# Mutating a minibinder against superoxide dismutase

The target, superoxide dismutase: MAFTLPDLPYSKDALAPHISSETLDFHHGKHHKAYVDKANAAVEGTALEGKSLEEVIKASWADKNMGVFNNAAQIWNHTFYWNSMKPGGGGKPSGDLADLIDRSFGSFDKFREEFKTAGVGQFGSGWAWLVHKNGKLEVRKTLNAELPLAHDGADALITMDVWEHAYYLDYQNKRPDYIDAFLDNLVNWDFAAENLKKAS

The starting binder, 86 residues long: MTEAELDALLERIKAMSSDDREAAYQFLRMVKYRQQGQADEQSEEEIAKIRADPKFASIVASVDRMTPEQIERVMGKLALYRIKND

Here is the predicted structure of the unmutated complex.
Amino acid sequence: MAFTLPDLPYSKDALAPHISSETLDFHHGKHHKAYVDKANAAVEGTALEGKSLEEVIKASWADKNMGVFNNAAQIWNHTFYWNSMKPGGGGKPSGDLADLIDRSFGSFDKFREEFKTAGVGQFGSGWAWLVHKNGKLEVRKTLNAELPLAHDGADALITMDVWEHAYYLDYQNKRPDYIDAFLDNLVNWDFAAENLKKAS
Amino acid sequence: MTEAELDALLERIKAMSSDDREAAYQFLRMVKYRQQGQADEQSEEEIAKIRADPKFASIVASVDRMTPEQIERVMGKLALYRIKND
């Protein structure tokens, strides 16, 4: 089965004014779609054809097949990113996730500071992550298409895209403002909580 | 570098494949941060990969002569180009 471009989980204007419909037109309609098309082309006729996206990501990373890995991983990353946000998101989680954030970071404010530092400090194109591993939460940053699944298999709860295509039309060089908007208005803590339940 | 040289660099990068344009863009950003005293092991490894690749030799030579402000200007024009074309 070929990989497909998933629909956005909300309308293209649903994240405005924090992320514009114009940004989503390019980011989902052009960039995410291109990763899908390129990944399908790269696996066609190979032993990876017909494998799941996660199988392709892991195998291509292990084999240092970066042409396949970069495109397949970006499909996974962007799908996860769309679900990491929602209209009217942001704020603080509740329940078990809030408790675990407190235990792992000391407070939500400390988590927020670490996450923003990771997003600002990812000097190359890449991603910031909230992950779960061995009963603890961590903030991570990754380069280009790289992701926890390929690195050590930590369970992602939330990701934030810091490639310029994610924010430059709306924020230009003010990545810290984009990160504030993501954390305060967009992050989908219900998705994160659901992911935590699966990982536990 | 002169404005004409910056324009020529931008046009050379635009003429590359989308994958190579991405690599050139990341090199610009990481060099800018390094010029500002901001670097980490990840960025130093990526800079080294680009410097070693003959495909990027002329770009590397140009970037080595740019100020952070000149890099930022080229990055801004290139970021818009990449969003719309890549």

The target site includes loop residues F123, G124, S125, N144 and W163, along with helical residues F26, E164, H165, Y168 and L169. The binder meets it mainly through helices 2, 3 and 5. All structures and outcomes here are computed, and none is measured in an experiment. Each design makes one mutation in the reference, the best binder so far.

## E to R at position 72

Problem: Binder E72, in helix 5, only grazes target N173. With arginine, is predicted binding tighter, looser or the same?

Solution: Far looser. R72 finds no lasting partner. Although contacts form elsewhere, binder Q26 and R29 lose hydrogen bonds to target N144 and F123, so the charge reversal may act indirectly. The starting binder remains the reference.

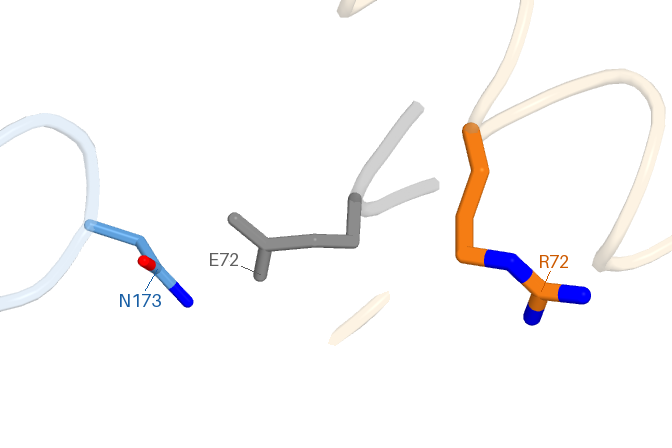
E to R at position 72 near target N173, with the old side chain gray, the new one orange and target residues blue. These views use one predicted model apiece and draw its polar contacts as dashes; the discussion ignores those that don't recur across predictions.

## E to N at position 22

Problem: Binder E22, in helix 2, hydrogen-bonds to target S125 and rests against W163. Does asparagine help or harm predicted binding?

Solution: It helps, and this design becomes the reference. N22 stays against target W163 and hydrogen-bonds to N144, while binder R82 gains a salt bridge to target E164. A shorter, uncharged side chain probably suits this spot better.

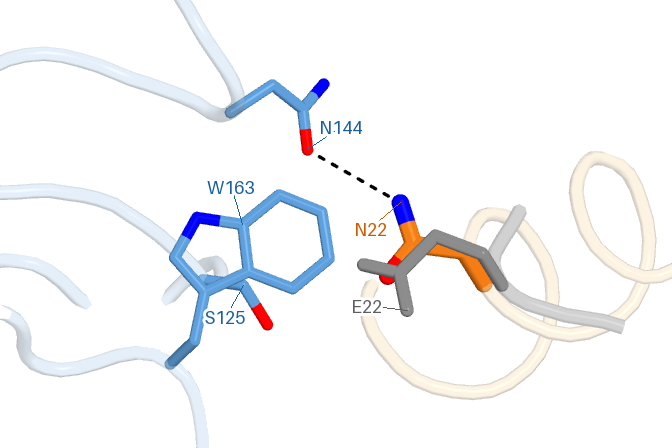
E to N at position 22, with target S125, N144 and W163.

## S to I at position 43

Problem: Binder S43, in helix 3, brushes target F123. True or false: isoleucine boosts predicted affinity.

Solution: False; predicted affinity goes down, so serine stays. I43 presses against target F123, but binder D40 and Q42 lose contacts with target K141, Q122 and L143. The branched side chain may displace its neighbors.

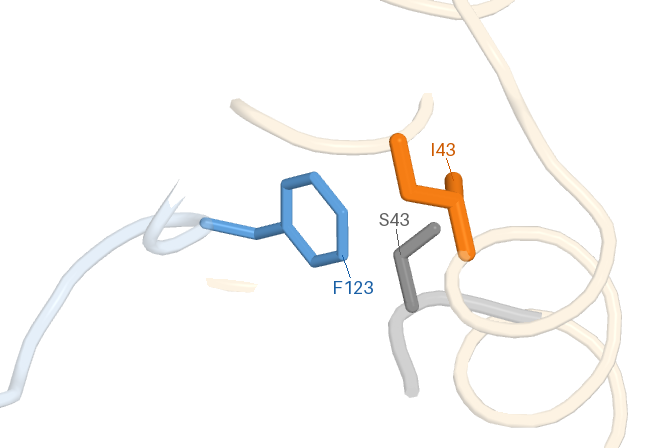
S to I at position 43, with target F123.

## Q to N at position 26

Problem: Binder Q26, in helix 2, lies against target G124 and hydrogen-bonds to N144. Rate asparagine: helps, hurts or neutral?

Solution: It helps predicted binding and joins N22 in the reference. N26 keeps both contacts and adds hydrogen bonds to the backbone and side chain of target S125. Being one carbon shorter likely aligns the amide with this loop.

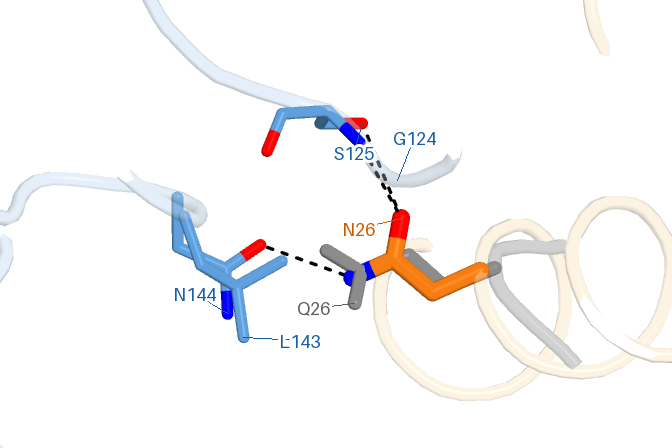
Q to N at position 26, with target G124, S125, L143 and N144.

## Y to W at position 33

Problem: Binder Y33, in helix 2, leans on target F123. Would binding suffer with tryptophan?

Solution: No, it is predicted to hold steady, and tyrosine stays. W33 meets the same residue, so the larger ring apparently adds little.

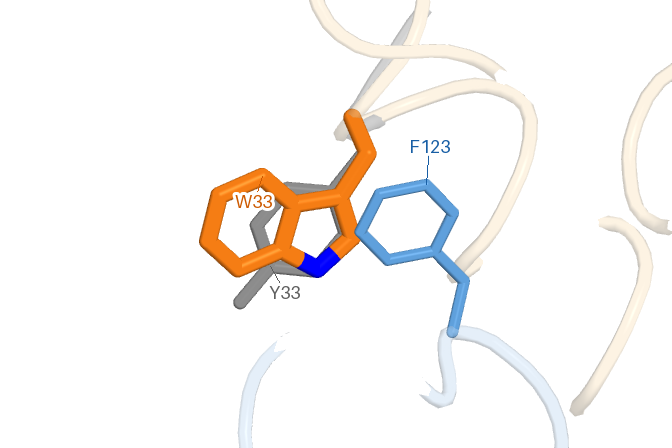
Y to W at position 33, with target F123.

## N to L at position 26

Problem: Binder N26 touches target G124 and hydrogen-bonds to S125 and N144. What is leucine's predicted effect on binding?

Solution: Decline, and a large one. L26 only skims target L143 and N144, and binder N22 loses a hydrogen bond it makes to target S125 in the reference. Leucine is similar in size but nonpolar, which suggests that the amide's hydrogen bonds matter. Asparagine stays.

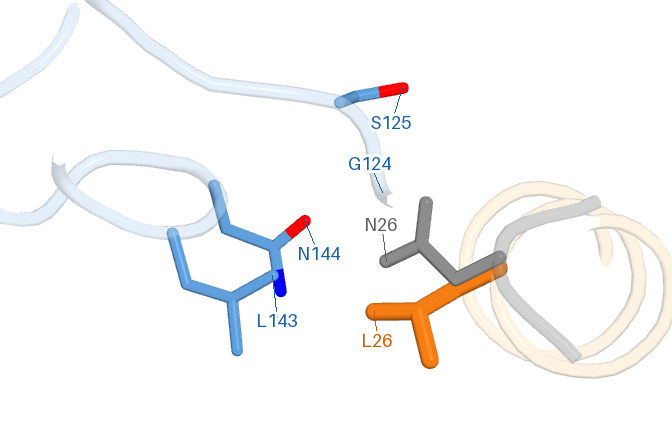
N to L at position 26, with target G124, S125, L143 and N144.

## R to M at position 82

Problem: Binder R82, in helix 5, forms a salt bridge with target E164. Is modelled binding tighter, looser or the same with methionine?

Solution: About the same, so the reference stands. M82 gives up the bridge and just reaches target H31. The charge pair appears dispensable.

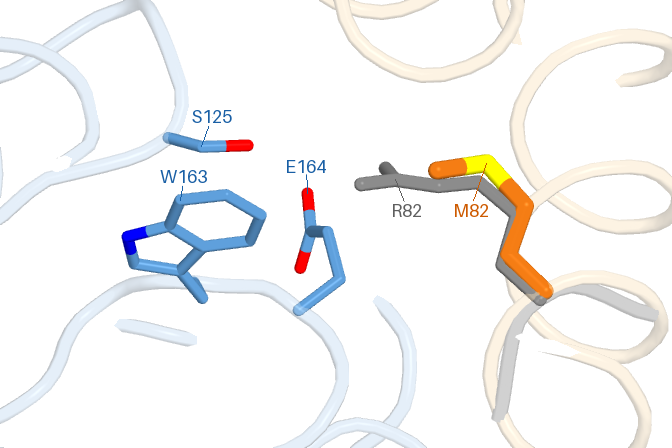
R to M at position 82, with target S125, W163 and E164.

## D to N at position 40

Problem: Binder D40, in a loop, makes a salt bridge to target K141. Does asparagine help or harm predicted binding?

Solution: Neither, really, and aspartate stays. N40 instead hydrogen-bonds to the backbone of target G121 and touches F123, perhaps offsetting the lost bridge.

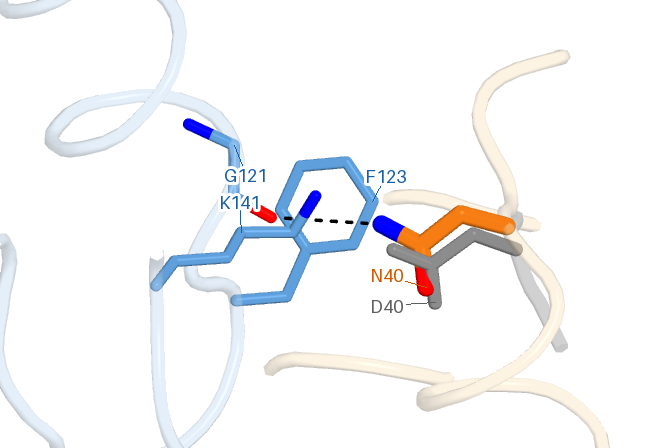
D to N at position 40, with target G121, F123 and K141.

## Y to A at position 33

Problem: Binder Y33 sits against target F123. True or false: alanine raises computed affinity.

Solution: False; computed affinity stays about level, and the reference is unchanged. Even A33 contacts target F123. With tryptophan also neutral, size seems unimportant here.

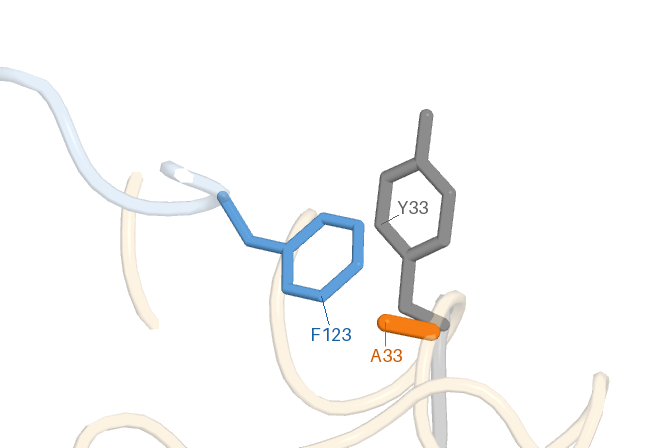
Y to A at position 33, with target F123.

## R to I at position 29

Problem: Binder R29, in helix 2, touches target F123 and hydrogen-bonds to its backbone, close to the positive target R175. Rate isoleucine: helps, hurts or neutral?

Solution: Neutral in the prediction, so arginine stays. I29 settles against target G124, which binder N26 stops packing against. Relief from charge repulsion may balance the lost contacts.

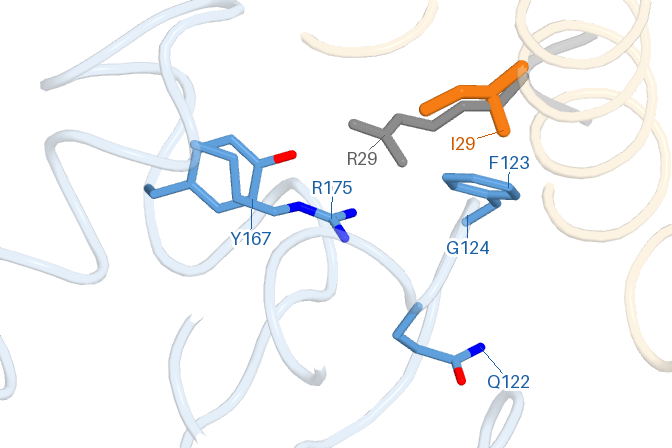
R to I at position 29, with target Q122, F123, G124, Y167 and R175.

## K to Y at position 84

Problem: Binder K84, in helix 5, lies against target F26. Would binding suffer with tyrosine?

Solution: No, it is expected to hold steady, and lysine stays. Y84 meets the same ring, for which lysine's carbon chain is probably partner enough.

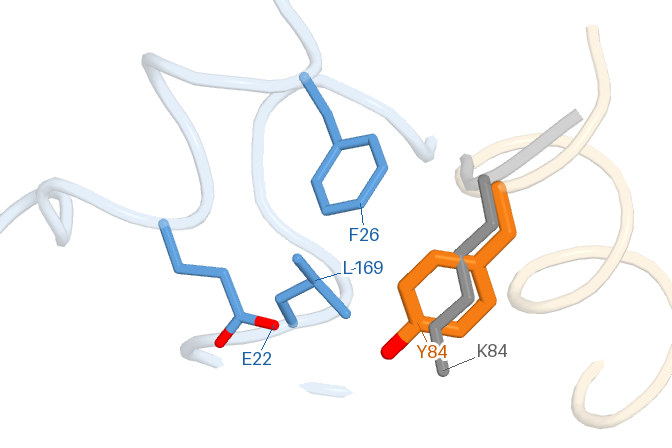
K to Y at position 84, with the target's E22, F26 and L169.

## G to M at position 76

Problem: Binder G76, in helix 5, scarcely reaches target Y168. What is methionine's predicted effect on binding?

Solution: None, so glycine stays. M76 rests on target Y168 while binder L80 loses that contact, apparently an even exchange.

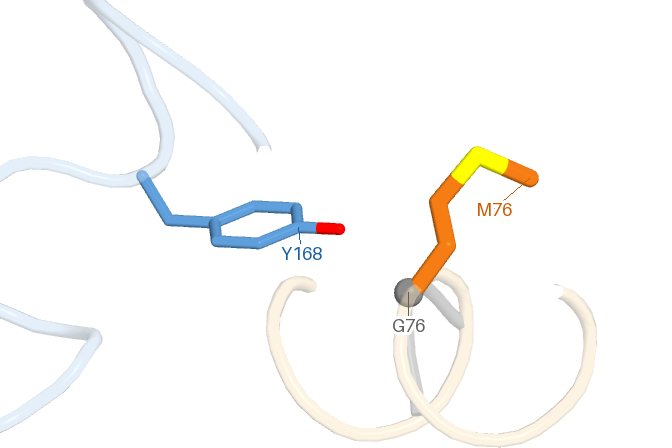
G to M at position 76, with target Y168.

## N to L at position 22

Problem: Binder N22 hydrogen-bonds to target S125 and N144 and touches W163. With leucine, is predicted binding tighter, looser or the same?

Solution: About the same, and asparagine stays. L22 keeps only the contact with target W163. The earlier gain here therefore probably owes more to removing glutamate than to asparagine's hydrogen bonds.

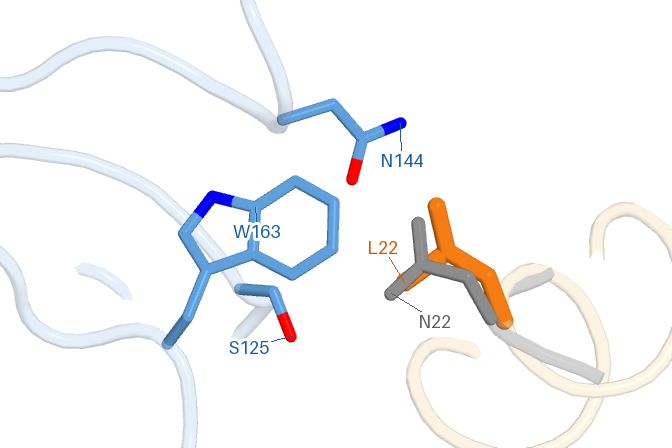
N to L at position 22, with target S125, N144 and W163.

## D to T at position 86

Problem: Binder D86, at the chain's end, lightly touches target H31 and A34. Does threonine help or harm modelled binding?

Solution: Neither, really, so the reference stands. T86 nestles against target K30, H31 and A34. The contacts do not explain why this brings no gain.

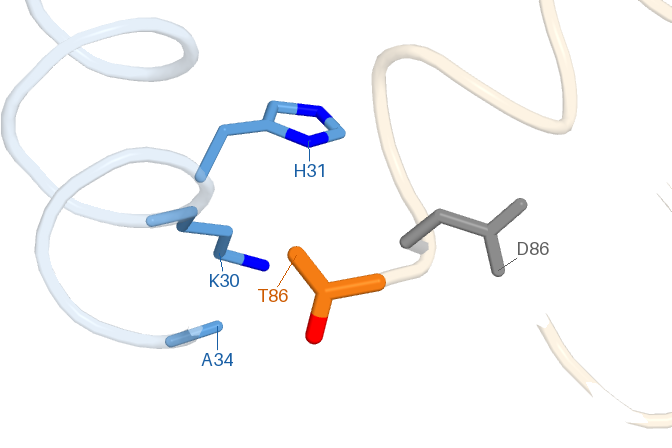
D to T at position 86, with target K30, H31 and A34.

## Q to V at position 42

Problem: Binder Q42, in helix 3, hydrogen-bonds to target Q122 and rests on L143. True or false: valine boosts predicted affinity.

Solution: False; predicted affinity stays about level, and glutamine is kept. V42 loses the hydrogen bond and only grazes target L143, suggesting that these contacts alone contribute little.

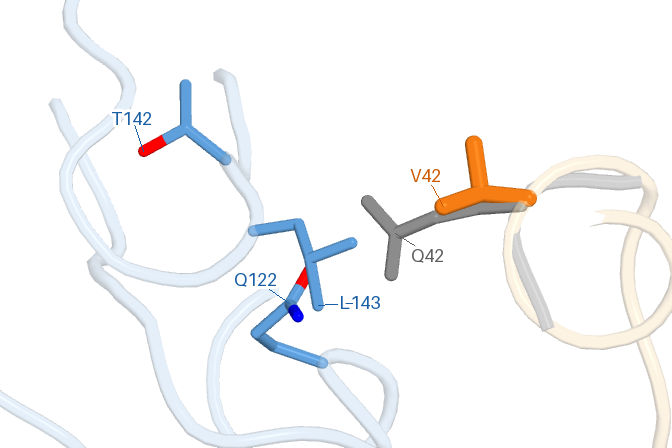
Q to V at position 42, with target Q122, T142 and L143.

## What this target wants from a binder

The best design carries E to N at position 22 and Q to N at position 26. It ranks far above the start, and its interface is predicted with confidence.

Its sequence: MTEAELDALLERIKAMSSDDRNAAYNFLRMVKYRQQGQADEQSEEEIAKIRADPKFASIVASVDRMTPEQIERVMGKLALYRIKND

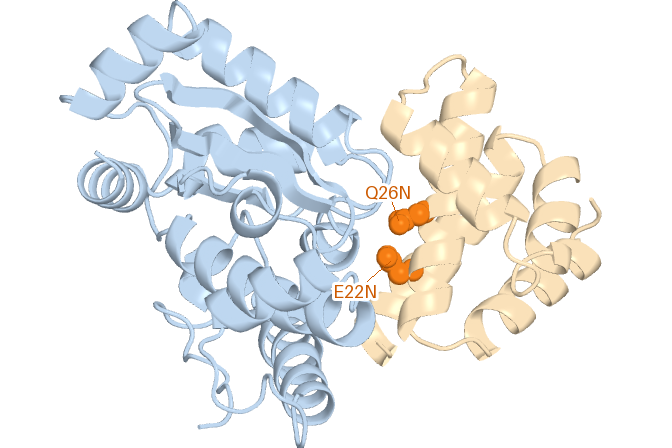
The whole complex, with the target pale blue, the binder pale orange and the side chains that differ from the start as orange spheres.

The predictions favor a short amide at binder position 26, hydrogen-bonded to target S125 and N144, and an uncharged residue at position 22, either asparagine or leucine, against target W163. Helix 5 supplies nonpolar contacts: binder A79 and L80 meet target Y168, and binder I83 meets target F26, H165 and L169. No design tests those binder positions.

Binder positions 29, 33, 40, 42, 76, 82, 84 and 86 tolerate the single mutations tried, without a clear gain. The predictions argue against leucine at position 26, isoleucine at 43 and arginine at 72, even though position 72 makes little contact with the target.